Student: The target is acylphosphatase from Cupriavidus pinatubonensis: METWHMTAHGRVQGVGYRAGCAQAAIALGVRGWVRNRADGTVEVMASGTIQQLEALRNWMQAGPPAAHVARVDVEPGQGKFEDFDLRPTL

The starting minibinder is: MKEYEIEDLDVESLIKNPKPQEIADGVYLKFLALIEDEEGKGKLVFMLYVPEEPATPLNIEIPEEYKNKSLLEIFEITKDEIKEAVKKILNQ

Co-folded model of the target and the binder:
Amino acid sequence: METWHMTAHGRVQGVGYRAGCAQAAIALGVRGWVRNRADGTVEVMASGTIQQLEALRNWMQAGPPAAHVARVDVEPGQGKFEDFDLRPTL
Amino acid sequence: MKEYEIEDLDVESLIKNPKPQEIADGVYLKFLALIEDEEGKGKLVFMLYVPEEPATPLNIEIPEEYKNKSLLEIFEITKDEIKEAVKKILNQ
Repeated sequence: METWHMTAHGRVQGVGYRAGCAQAAIALGVRGWVRNRADGTVEVMASGTIQQLEALRNWMQAGPPAAHVARVDVEPGQGKFEDFDLRPTL
Repeated sequence: MKEYEIEDLDVESLIKNPKPQEIADGVYLKFLALIEDEEGKGKLVFMLYVPEEPATPLNIEIPEEYKNKSLLEIFEITKDEIKEAVKKILNQ
């Protein structure tokens, strides 16, 4: 079990990305949260097996059909989570 | 209610292309992963995108004897089941 902090850049807000990310994470068994950031990015904290996290990262690089993802940054993350939560924009 | 004609799935594209694939007019399917659930059952996990609706996850259980087969082999034996599951969601 690991925790990754991931940030999606590009046209990723207002296109269903945050909601799609949460649906993908829940379907994969990943726990954590997703939120929009005021700088236009989508931020994810994700906890799971490496295989689960790689699958979520793969989804994040494409996003939903309307998204245009320029890149996804991955960093070590932290925290323990019981579910996957959609958080308010900061 | 719109009736969708789901075309034969392009298995190789679903496996290799990172972008969601259009499988009917305005309907997209994205393969996420082959996972093993808490009961040890292998499942193919997809996201289905339908116009004006939230993204919907779709899980397809694979036969136990296929858990060690290639992803391409698994898709070839499950592709009709995948199409039927998509149709069921679209016709809700």

Tutor: Every structure here, and every gain, loss or tie, is computed rather than measured.

Student: What do the binder mutations Y28T, L32I and M47L do? On the target, Y28 touches P65, L32 touches A24, L28 and W59, and M47 touches Q23 and A24.

Tutor: This variant comes out behind in the prediction. L47 adds target W59, but I32 keeps only target L28, and T28 leaves the proline. Losing the ring and reshaping the leucine may both loosen the fit.

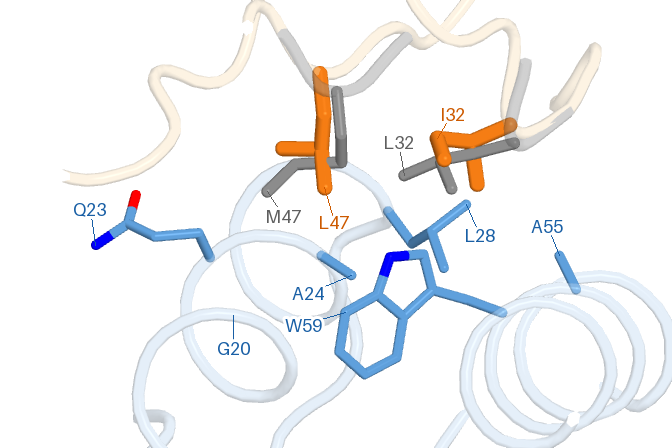
M47L and L32I near target Q23, A24, L28 and W59, with old side chains gray, new ones orange and the target blue. The close-ups each come from a single predicted structure, whose polar contacts are dashed; the text goes by what most predictions agree on, which may be fewer bonds.

Student: And P18K, K19L and Y28L? The first two positions only graze target A62.

Tutor: Predicted binding is about level, so the start remains the working design. K18 and L19 make no lasting contact, while the new leucine at 28 still meets target P65, suggesting that a ring is optional there.

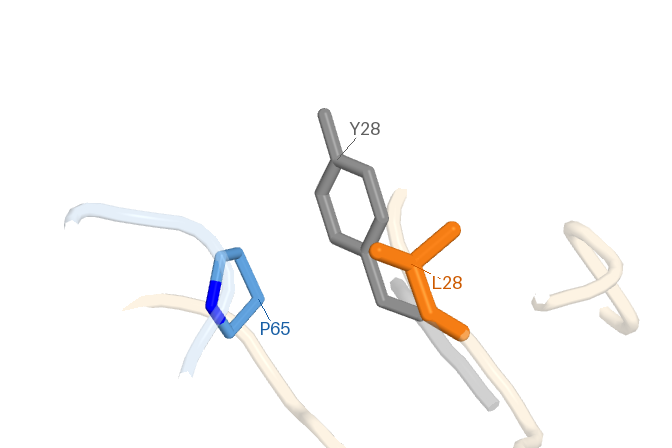
Y28L beside target P65.

Student: What about P20V, V45L and M47R? P20 rests on target P65, and V45 on target A27, along the helix that M47 touches.

Tutor: They are predicted to destabilize the complex greatly, leaving no reliable binding arrangement. Burying arginine's charge could be costly, though the mutations aren't separated.

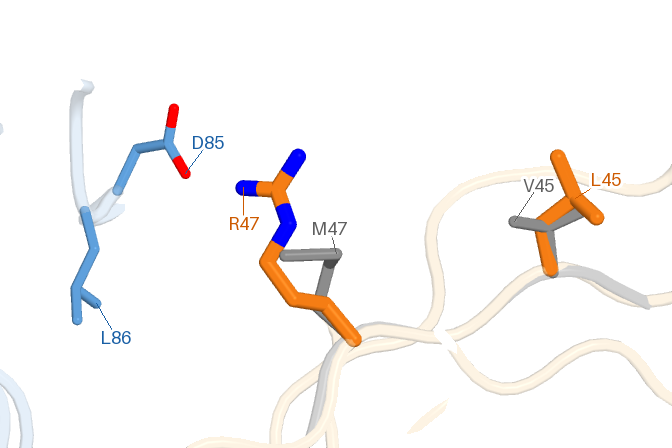
M47R and V45L near target D85 and L86, with the old binder overlaid on the new pose.

Student: Suppose P18S and P20L replace the loop prolines by target A62 and P65?

Tutor: That is expected to be a weaker binder. Neither replacement holds a contact, and binder Y28 slips off target P65. Proline restricts the backbone, so these two may shape the loop.

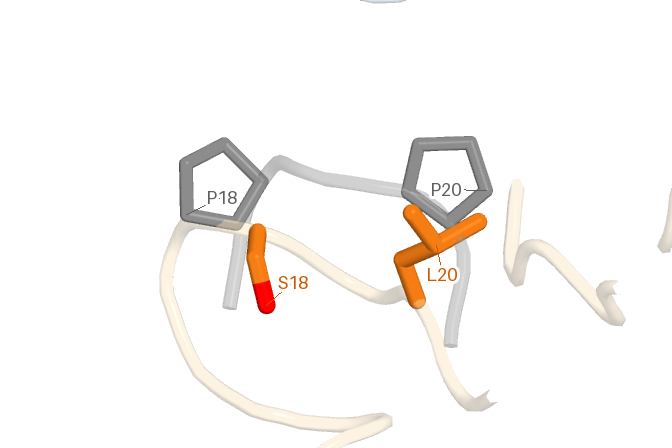
P20L and P18S, with the old binder overlaid on the new pose and no target residue close enough to draw.

Student: How about P20F, Y28T and K30I? P20 and Y28 share target P65, and K30 brushes target N58 and W59.

Tutor: The variant falls far behind in the prediction and cannot be placed with confidence. Changing both partners of that proline may remove an anchor.

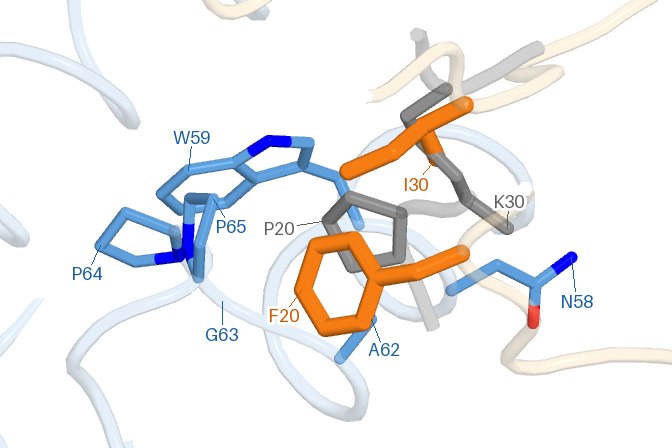
P20F and K30I near target N58, W59 and P65.

Student: And P18W, K19I and K30H, where the old residues just skim target A62, N58 and W59?

Tutor: It comes out behind in the prediction. W18 settles against target N58 and H30 against target W59, but binder P20 loses target P65. Perhaps the new rings displace the loop.

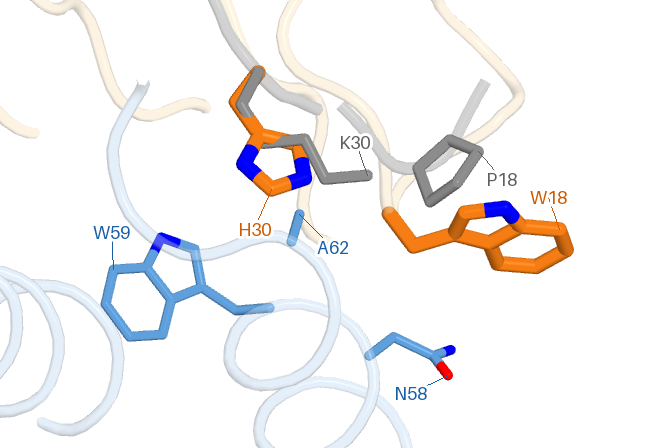
K30H and P18W with target N58, W59 and A62.

Student: What of M47L, Y49I and A55Y? M47 lies on target Q23 and A24. Y49 hydrogen-bonds to target W59 and covers target P64 and P65, while binder A55's backbone bonds to target Q23.

Tutor: These are predicted to destabilize the complex. The binder shifts, with L47 keeping methionine's partners, Y55 meeting target G20 and Q23, and I49 losing touch. Isoleucine lacks tyrosine's reach and hydroxyl, which probably contributes.

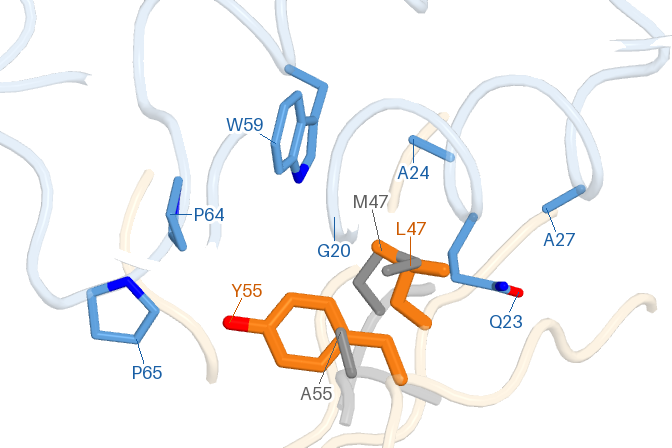
M47L and A55Y near target G20, Q23 and A24.

Student: What does P20Y do alone, at the contact with target P65?

Tutor: It is expected to give a weaker binder. Y20 spreads over target A62 through P65 and hydrogen-bonds to the backbone of target G63. However, binder Y28 loses target P65 and M47 loses target Q23, so the added bulk seems to disturb more useful packing.

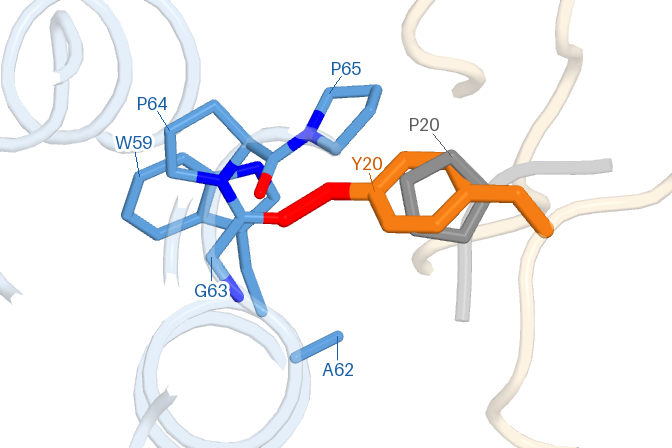
P20Y with target W59 and A62 through P65.

Student: And I35L, E53M and N91S? I35 grazes target A27 and L28, and the others have no regular partner.

Tutor: This comes out ahead in the prediction and becomes the working design. L35 now nestles against target L28, plausibly a better hydrophobic fit. M53 and S91 stay out of contact, but could contribute indirectly.

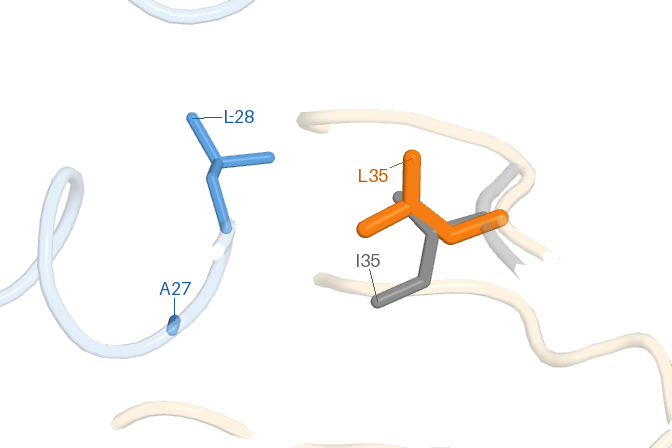
I35L beside target A27 and L28.

Student: What about P18L, Y28T and A33S? P18 skims target A62, Y28 rests on target P65, and A33 brushes target L28 and A55.

Tutor: It is expected to be a much weaker binder, with no dependable placement. Every variant carrying Y28T fares poorly, which casts suspicion on the short, polar threonine, although none isolates it.

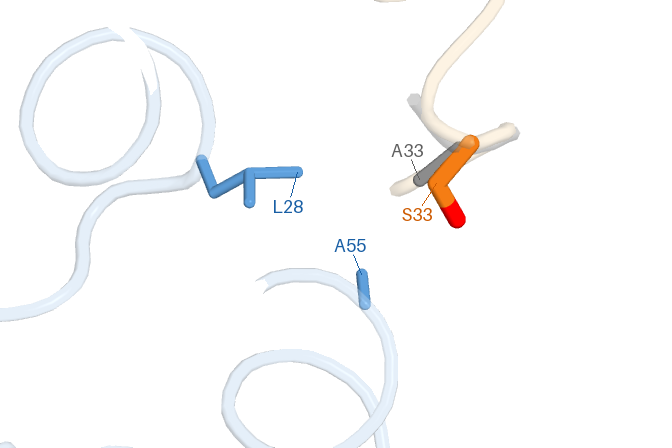
A33S near target L28 and A55.

Student: And A55S? In the working design, this binder alanine only lightly touches target G20 and Q23.

Tutor: It is predicted to destabilize the complex. S55 hydrogen-bonds to target Q23 through both backbone and side chain, so the contacts don't explain the loss.

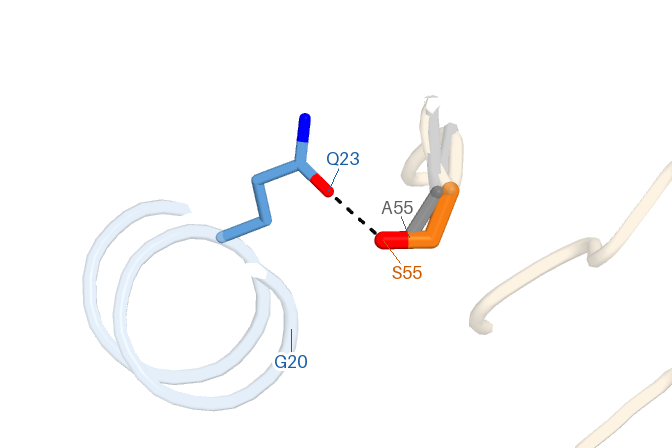
A55S beside target G20 and Q23.

Student: How do K19Y and L35A fare? K19 grazes target A62, and L35 leans on target L28.

Tutor: The prediction is essentially unchanged, and neither mutation is kept. Y19 lies against target A62, while binder positions 35 and 32 both lose target L28. A gain and a loss may cancel.

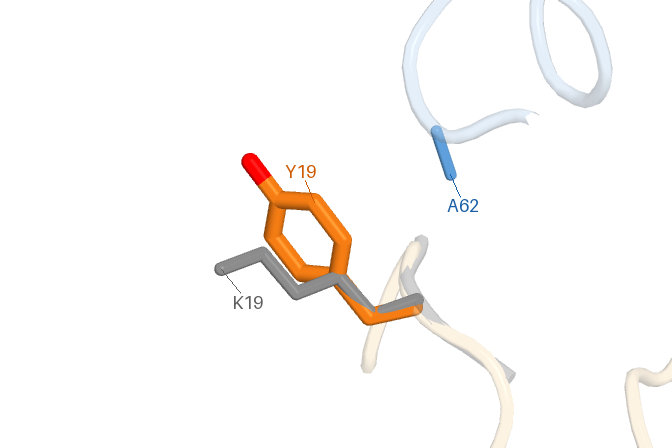
K19Y beside target A62.

Student: What about L32S, where the leucine sits among target A24, L28 and W59?

Tutor: It comes out far behind in the prediction, and no trustworthy pose emerges. Serine is probably too small and polar to fill that hydrophobic patch.

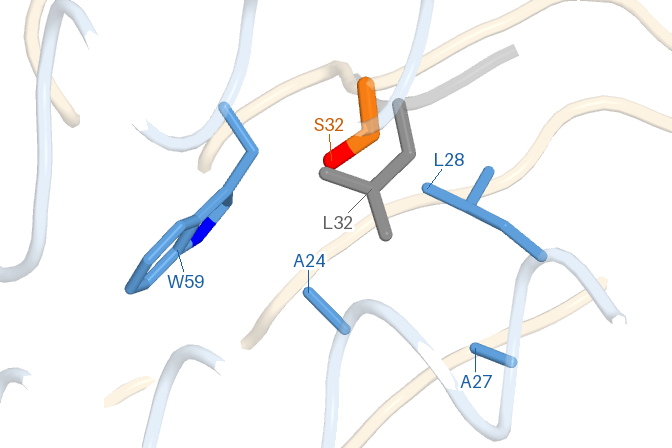
L32S with target A24, A27, L28 and W59.

Student: And M47H, at the contact with target Q23 and A24?

Tutor: That is predicted to destabilize the complex severely, leaving the binder's position uncertain. A rigid, polar ring presumably fits badly where flexible methionine can follow the helix surface.

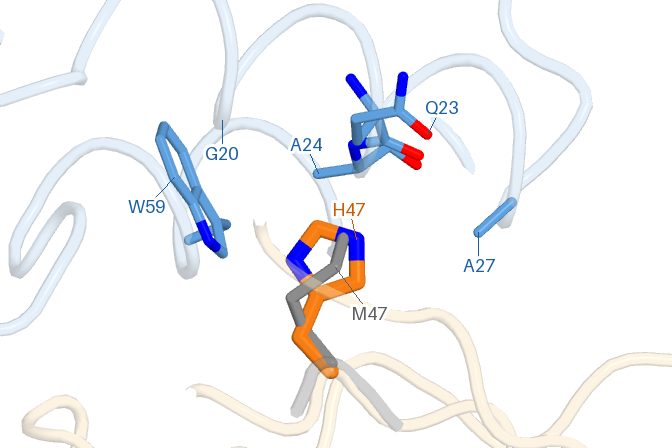
M47H near target Q23, A24 and W59.

Student: What does M47S do at that same contact?

Tutor: It is expected to make a weaker binder, though less drastically. S47 hydrogen-bonds to target Q23, which binder A55 and P57 also press against. Serine likely avoids crowding but gives up nonpolar contact with target A24.

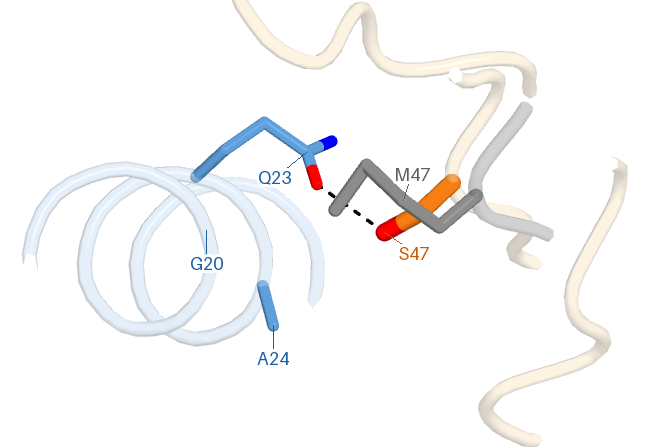
M47S with target G20, Q23 and A24.

Student: And K43R with Y66D? Neither old residue touches the target consistently.

Tutor: The variant comes out slightly ahead in the prediction, and both mutations join the working design. R43 hydrogen-bonds to the backbone of target A27, while D66 finds no partner. Arginine's longer reach may account for the small gain.

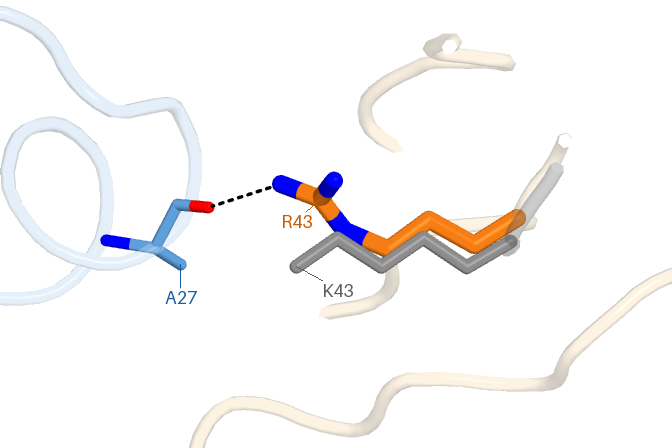
K43R beside target A27.

Student: What about K30S, replacing the lysine that brushes target N58 and W59?

Tutor: It is predicted to stabilize the complex and is kept. S30 only grazes target W59, but binder P18 now rests on target N58 and A62. Removing the long lysine may let that loop settle closer.

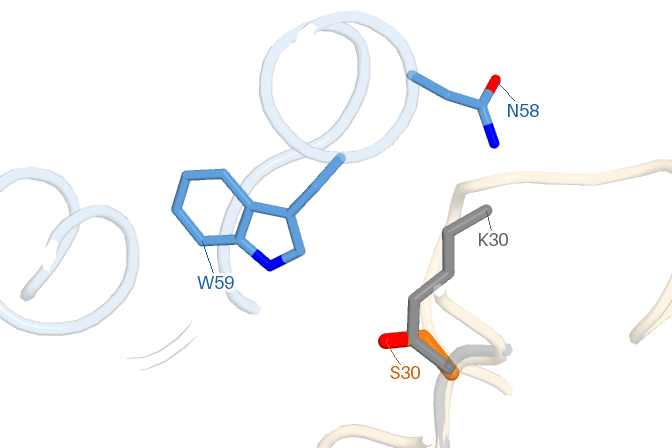
K30S near target N58 and W59.

Student: Which design is best overall?

Tutor: The one carrying K30S, I35L, K43R, E53M, Y66D and N91S, which comes out far ahead of the start in the prediction: MKEYEIEDLDVESLIKNPKPQEIADGVYLSFLALLEDEEGKGRLVFMLYVPEMPATPLNIEIPEEDKNKSLLEIFEITKDEIKEAVKKILSQ

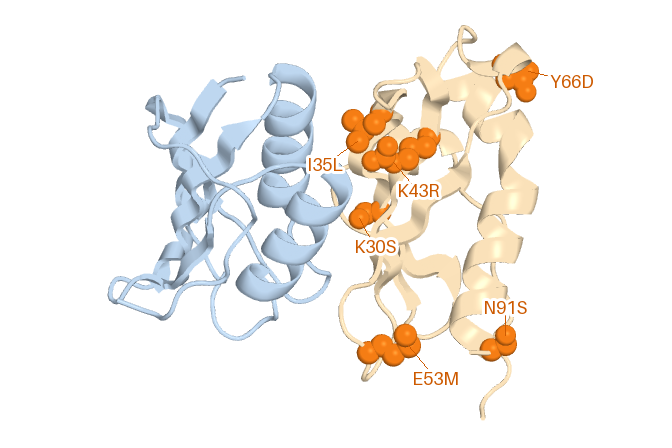
The final complex, with the target pale blue, the binder pale orange and changed side chains as orange spheres.

Student: So what does this target want from a binder?

Tutor: The predictions favor nonpolar side chains against its helices. The clearest cases are binder L32, on target A24, L28 and W59, and binder M47, on target Q23 and A24. They also favor covering target P65 with binder P20, Y49 and a tyrosine or leucine at 28, with Y49 hydrogen-bonding to target W59.

At the binder's edges they favor a small serine at 30 and, less certainly because those mutations come in groups, leucine at 35 and arginine at 43. They disfavor polar replacements at 32 and 47, extra bulk at 20, and new hydrogen bonds bought at the expense of existing packing.